An arginine on one strand of the target, a NIPSNAP family protein from Micrococcales, sits where the binder's CDR3 loop passes between the target's sheet and its helices. The binder is a nanobody, numbered sequentially along its chain rather than by an antibody scheme. Nothing here is measured in a lab: every structure and every effect is computed.

The target sequence: MTFELRTYRSTPGRIDSLLARFRDHTDAIFATHGMVSLGYWVSDSDADTLIYVLRHDGDPALNWAAFQADPAWQAAKATSIEGGEIVADIQSIMMSPTDFSRAM

The starting nanobody: EVQLVESGGGLVQAGGSLRLSCAASGSISNSNTMRWYRQAPGKQRELVASIKRGGRTDYVDSVKGRFTISRDNAENTLYLQMNSLKPEDTAVYYCWDDGSRTEDGYYWGQGTQVTVSS

The two are predicted to dock like this:
Amino acid sequence: MTFELRTYRSTPGRIDSLLARFRDHTDAIFATHGMVSLGYWVSDSDADTLIYVLRHDGDPALNWAAFQADPAWQAAKATSIEGGEIVADIQSIMMSPTDFSRAM
Amino acid sequence: EVQLVESGGGLVQAGGSLRLSCAASGSISNSNTMRWYRQAPGKQRELVASIKRGGRTDYVDSVKGRFTISRDNAENTLYLQMNSLKPEDTAVYYCWDDGSRTEDGYYWGQGTQVTVSS
């Protein structure tokens, strides 16, 4: 298993749109592609920053490719950006568990 | 954004060699991990080889000892030297760069076809 820390900076003023897309669409679609979220957080020091952790069952590059090609995701993304982009920046850190982590 | 362009594929007889190249339009010096994947007809895309910034490499068992991955950060290029080619190596080969992330995936190149005749 491989873990991925994702940090999204929303377009200013669009954090609620970003959160809604995750709540209503993205999280469920992830689960169909071997991508299981462990939690979603908004930064207390920057309200436009969403942070989440994914567990990948299999190769993350291939999981993301399948997710990107999913028509349900493509539709959700297209709808969310009709008024302009909602994501300004992303960062990703791939992570391996230590032997003292709780079971995931 | 980084664009990736694979080249060097072609038709070769079993036992032959090919060297694949992947040219990046941006700097790869900050990329932590680069990889080659391949997709044979009727099969899913699979990992072939990986190289990290520090030079550590990893290979799937079916290509160990025959394939060598390398990177040239000054030329923004990833390579795959393929020796002792087998018909089972026939596939479209894709390079991948962990620095080419988007909100919903990675950029992929168009791939280069490798065909190994028996």

That arginine is the target's Arg6. Nearby, the binder's Arg35 in CDR1 pairs with target Asp59, while its Tyr37, Arg45, Trp96 and Trp108 cover the patch formed by target Asp59, Ala61 and Leu62. The mutations below all fall in CDR3. Each variant is built on and compared with the template, meaning the best design so far.

Mutating the binder's glutamate 103 to asparagine is predicted to be harmful. Glu103 forms salt bridges with the target's Arg21 and Lys77, lies against Val87, and hydrogen-bonds through the backbone to Arg6 and Tyr8. Asparagine keeps only the Tyr8 bond, and binder Thr102 also lets go of Arg6. Although target Glu85 is close by, a negative charge appears to do more good than harm here.

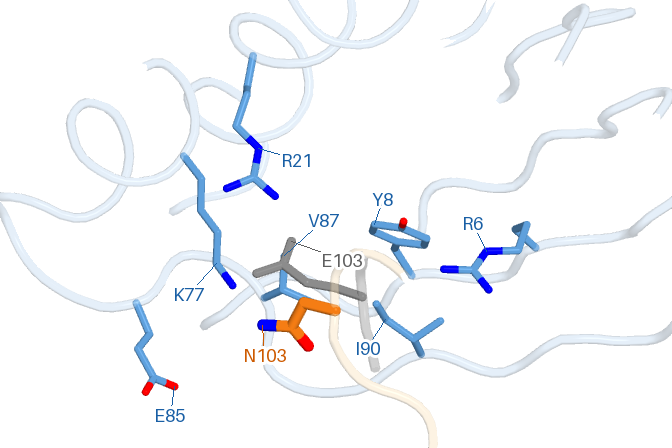
Glutamate 103 (old side chain, gray) to asparagine (new, orange), with target residues in blue, including Arg6, Tyr8, Arg21 and Lys77. Dashes in these pictures mark polar contacts in a single prediction; the text goes by what most predictions agree on, which may be fewer bonds.

Changing glycine 105 to aspartate is expected to hurt badly. Gly105 only grazes the target's Trp64, and the variant has no reliable predicted pose. Glycine may be needed for its small size or for the backbone angles it allows.

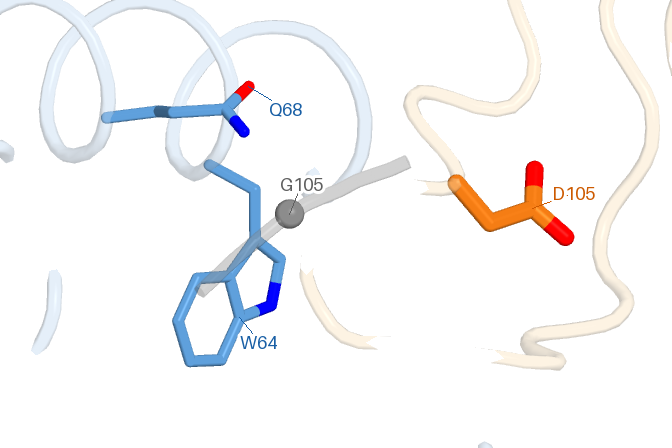
Glycine 105 to aspartate, overlaid on the template's pose, near target Trp64 and Gln68.

With glutamate 103 to proline, the nanobody is less likely to bind, by the model. Proline preserves the backbone bonds to the target's Arg6 and Tyr8 and rests on Ile90, but forms no salt bridges. Binder Arg101 loses Ile90, and Thr102 loses Arg6. As with asparagine, the missing charge is a plausible cause.

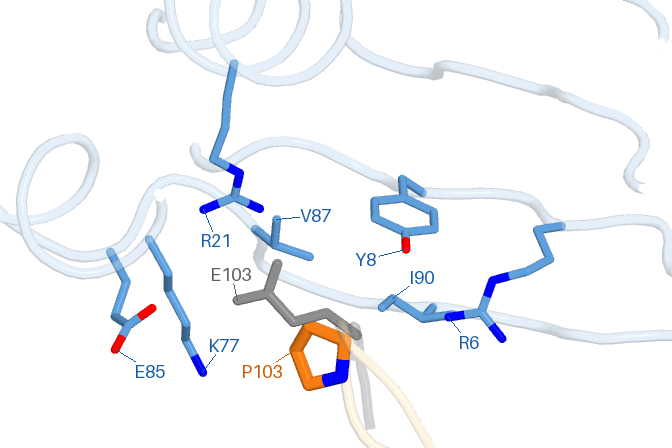
Glutamate 103 to proline, with target Arg6, Tyr8, Arg21, Lys77 and Ile90.

For tyrosine 106 to histidine, the predicted effect is strongly negative. Tyr106 lies against the target's helical Ala61 and Trp64, whereas histidine merely brushes Trp64 and Gln68. The smaller, more polar ring probably fills this space poorly, and a new contact between binder Tyr37 and target Ala61 does not make up for it.

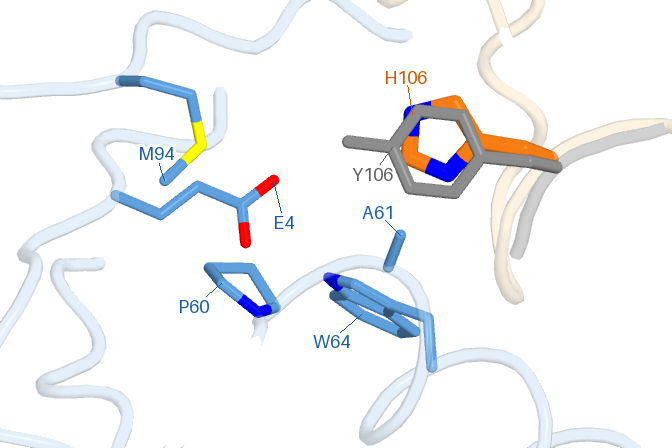
Tyrosine 106 to histidine, with target Glu4, Ala61, Trp64 and Met94.

Aspartate 104 to threonine is predicted to destabilize the complex. Asp104 nestles against the target's Phe67, Gln68 and Trp73, hydrogen-bonds to Trp73 and pairs with Lys77. Threonine touches the aromatic side chains of Trp64, Phe67 and Trp73 but gives up the hydrogen bond and salt bridge, while neighboring contacts shift. This pocket seems to need a polar partner as well as filling.

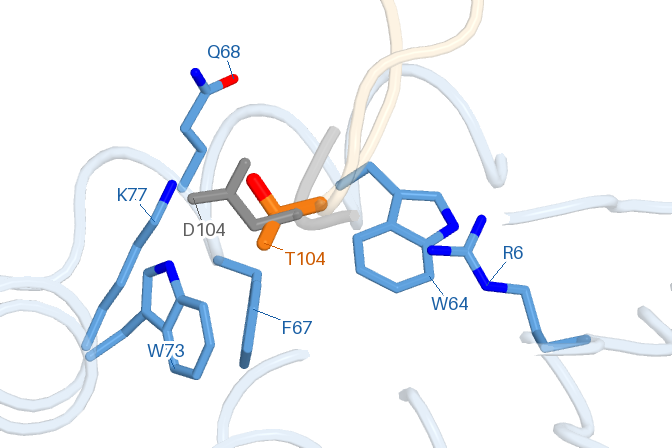
Aspartate 104 to threonine, among target Trp64, Phe67, Gln68, Trp73 and Lys77.

Together, arginine 101 to lysine and threonine 102 to isoleucine are predicted to be helpful. Arg101 rests on the target's Ile90 and Ser92; lysine leaves Ile90 but adds a hydrogen bond to the Ser92 backbone. Ile102 keeps threonine's backbone bond to target Arg6, and the binder's Gly105 gains one too. The loop may be better seated, though neither mutation can be credited alone. Both enter the template.

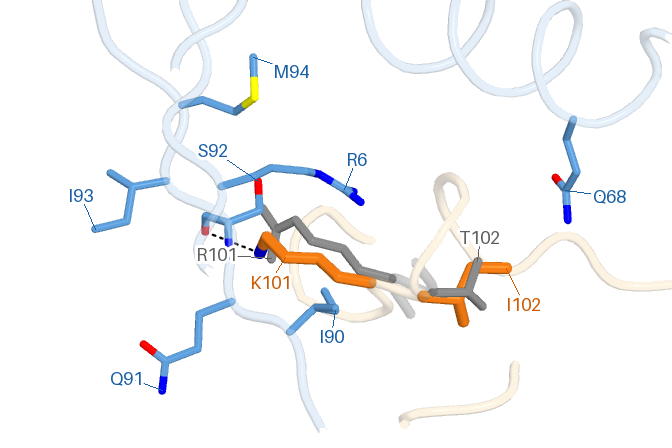
Arginine 101 to lysine and threonine 102 to isoleucine, with target Arg6, Ile90 and Ser92.

On this template, tyrosine 106 to histidine is predicted to be very harmful. Histidine loses the target's Ala61 and Trp64 and only skims Gln68. Binder Asp104 also slips off target Gln68, and Gly105 off Arg6, suggesting that the tyrosine helps hold the rest of the loop in place.

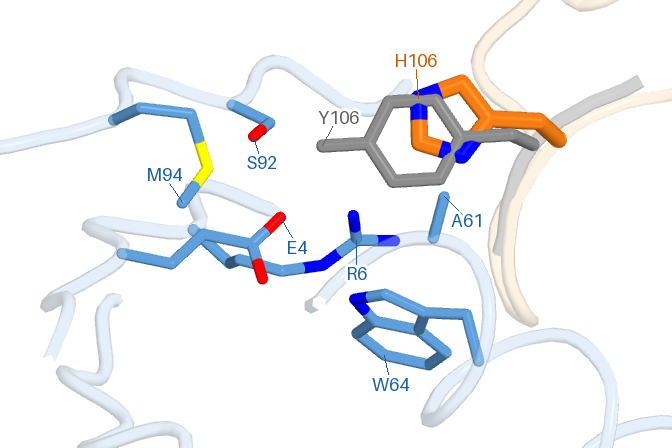
Tyrosine 106 to histidine, with target Arg6, Ala61, Trp64 and Ser92.

Combining aspartate 104 to tyrosine with tyrosine 106 to aspartate makes binding far less likely, by the model. No dependable pose emerges. The swap removes both the carboxylate that meets the target's Trp73 and Lys77 and the ring that meets Trp64, so either loss could be responsible.

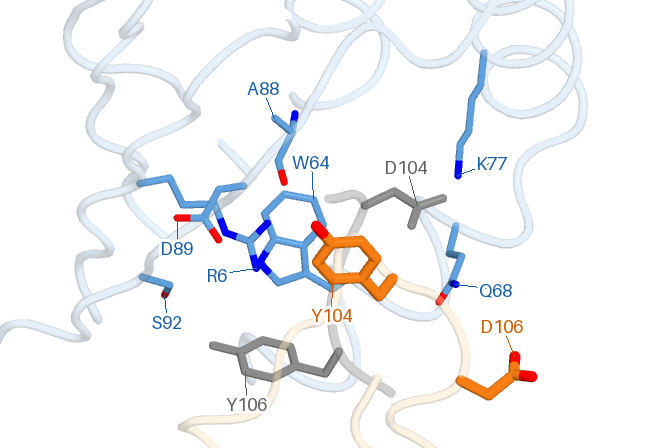
Aspartate 104 to tyrosine and tyrosine 106 to aspartate, overlaid on the template's pose, with target Arg6, Trp64, Gln68 and Lys77.

Isoleucine 102 to leucine is predicted to be harmless, with no clear gain. Either residue bonds to the target's Arg6 through its backbone, which may explain why side-chain shape matters little. Binder Gly105 loses its own bond to Arg6 at no evident cost. The template keeps isoleucine.

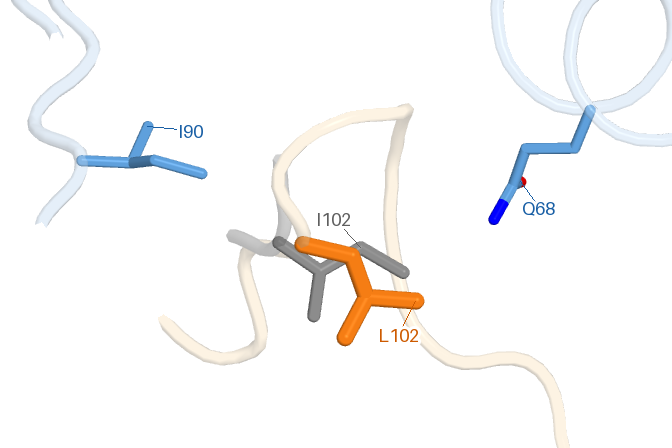
Isoleucine 102 to leucine, near target Gln68 and Ile90.

The pairing of glutamate 103 to aspartate and aspartate 104 to threonine is predicted to destabilize the complex severely. Asp103 still pairs with the target's Lys77 but loses Arg21, Val87 and the backbone bonds to Arg6 and Tyr8. Thr104 touches Trp64 and Trp73 and bonds to Gln68, without a salt bridge. Aspartate may be too short for position 103, but threonine is already predicted to hurt by itself, so the blame is hard to divide.

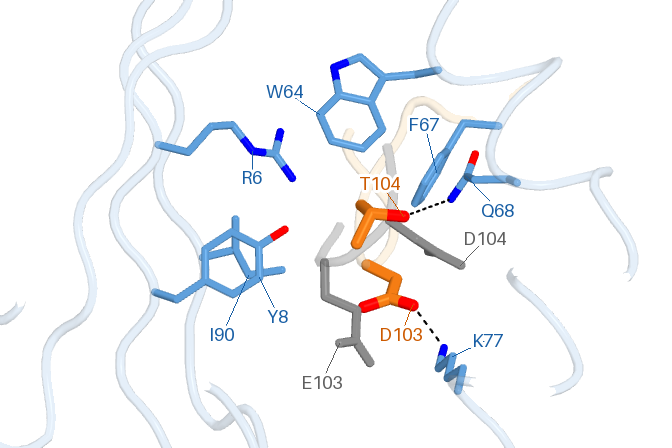
Glutamate 103 to aspartate and aspartate 104 to threonine, with target Arg6, Tyr8, Trp64, Gln68 and Lys77.

Lysine 101 to tyrosine is predicted to stabilize the complex. Tyrosine gives up lysine's bond to the target's Ser92 backbone and instead lies along Ile90, Gln91 and Ser92, where a broad ring probably covers the strand better than a flexible chain. Binder Tyr106 also gains hydrogen bonds to target Glu4 and Ser92 and contact with Met94, although Glu103 loses its Arg6 bond and its packing against Lys77. Tyr101 joins the template.

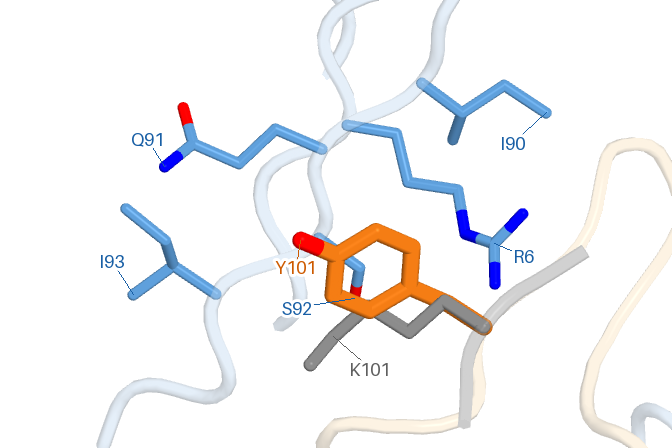
Lysine 101 to tyrosine, with target Arg6, Ile90, Gln91 and Ser92.

Tyrosine 101 to glutamine, made with aspartate 104 to glutamine, is expected to hurt a great deal. Gln101 touches the target's Ser92 and bonds to its backbone, much as lysine does, but leaves Ile90 and Gln91. Gln104 stays against Phe67 and Trp73 without aspartate's hydrogen bonds or its salt bridge to Lys77. Both losses may contribute.

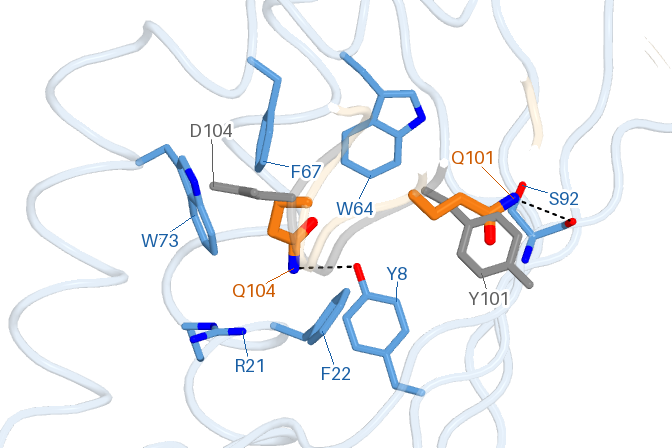
Tyrosine 101 to glutamine and aspartate 104 to glutamine, with target Trp64, Phe67, Trp73 and Ser92.

The predicted effect of tyrosine 106 to serine is sharply negative. In this template, Tyr106 links the target's helical Trp64 with Glu4, Ser92 and Met94 on the sheet. Serine keeps a hydroxyl but makes no lasting contact, presumably because it cannot reach. Binder Tyr101 also comes away from target Ile90 and Gln91.

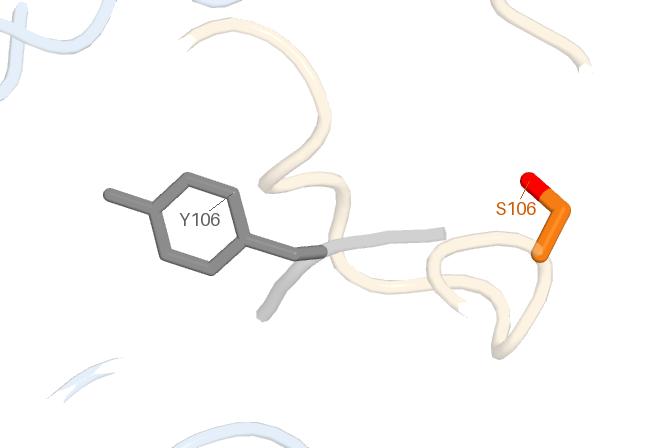
Tyrosine 106 to serine, with the old binder overlaid on the new pose and no target residue near enough to draw.

Aspartate 98 to glutamate is expected to help. Asp98 has no consistent contact with the target, while glutamate reaches the target's Met94. The charge is unchanged, so the extra methylene is the likely source of the gain. Glu98 is carried into the template.

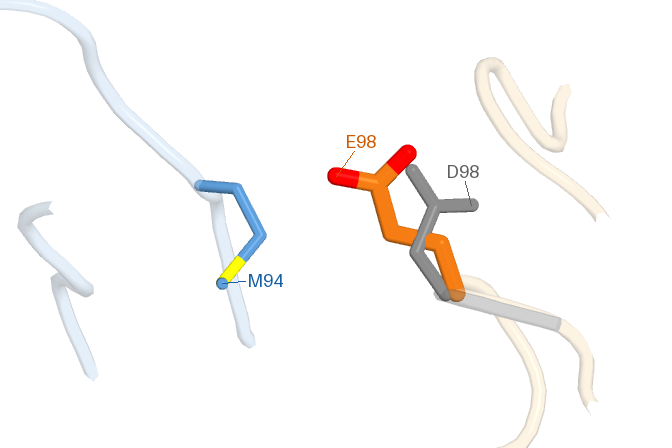
Aspartate 98 to glutamate, beside target Met94.

A variant carrying aspartate 104 to tyrosine and glycine 105 to arginine is much less likely to bind, by the model. It cannot be placed on the target with confidence. In the template, Asp104 occupies the pocket by target Trp73 and the Gly105 backbone bonds to Arg6. Large side chains could crowd either spot, and the new arginine might also repel Arg6.

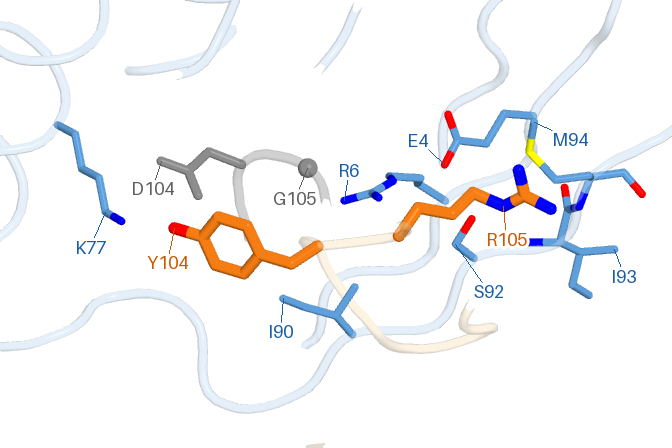
Aspartate 104 to tyrosine and glycine 105 to arginine, overlaid on the template's pose, with target Glu4, Arg6, Lys77 and Ser92.

Aspartate 104 to glutamate is predicted to be harmful. Glutamate retains the salt bridge to the target's Lys77 and the contacts with Phe67, Gln68 and Trp73, but loses the hydrogen bond to Trp73. Charge alone seems insufficient: aspartate's length apparently lets its carboxylate serve the lysine and the tryptophan at once.

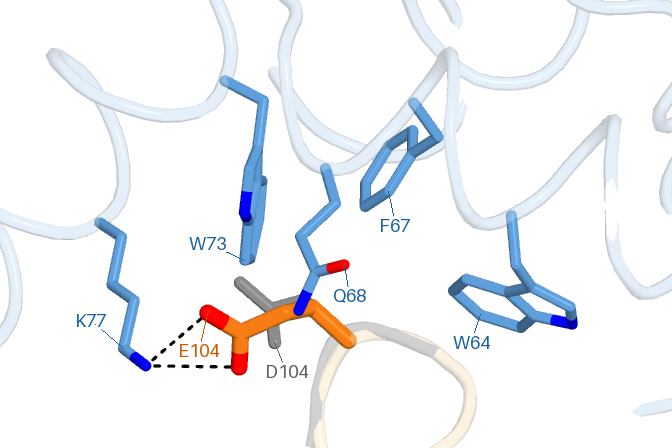
Aspartate 104 to glutamate, among target Phe67, Gln68, Trp73 and Lys77.

Glutamate 98 to serine plus glycine 105 to serine is predicted to destabilize the complex greatly. With no trustworthy pose, the fate of the Glu98 contact with target Met94 and the Gly105 bond to Arg6 cannot be read. The result fits the other replacements of Gly105, though the change at position 98 may share the blame.

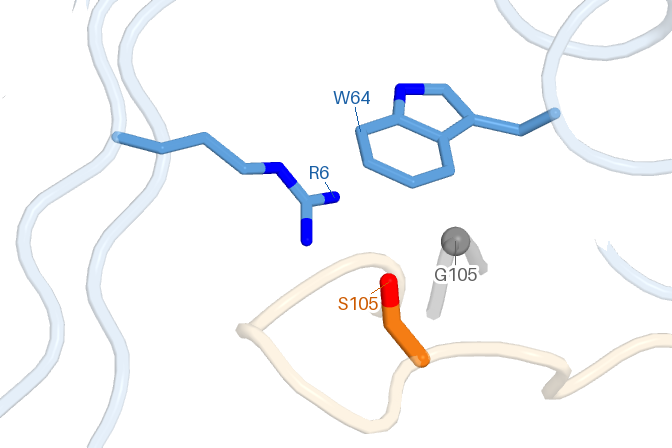
Glycine 105 to serine in the variant that also has glutamate 98 to serine, overlaid on the template's pose, near target Arg6 and Trp64.

The best design overall differs from the start by aspartate 98 to glutamate, arginine 101 to tyrosine and threonine 102 to isoleucine. It has a confidently predicted interface and is far more likely to bind than the starting nanobody, by the model.

Its sequence: EVQLVESGGGLVQAGGSLRLSCAASGSISNSNTMRWYRQAPGKQRELVASIKRGGRTDYVDSVKGRFTISRDNAENTLYLQMNSLKPEDTAVYYCWDEGSYIEDGYYWGQGTQVTVSS

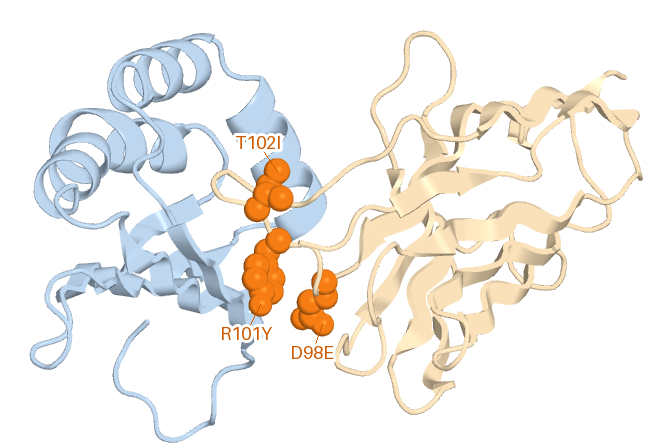
The whole final complex, with the target in pale blue, the binder in pale orange and side chains that differ from the start as orange spheres.

The predictions favor a binder whose interface rests on CDR3 positions 103 to 106. They favor glutamate at 103 to reach the target's Arg21, aspartate at 104 to engage Trp73 and Lys77, glycine at 105 beside Arg6, and tyrosine at 106 to span from Trp64 to Glu4 and Ser92. Around this core, they prefer an aromatic ring at 101 along target Ile90 to Ser92 and a glutamate at 98 long enough to touch Met94, while 102 accepts isoleucine or leucine. The CDR1 and framework contacts around target Asp59, Ala61 and Leu62 remain in the final design, but no mutation tests them. The changes to avoid, by the model, are removing the charge at 103 or 104, lengthening 104, adding a side chain at 105 and shrinking the tyrosine at 106.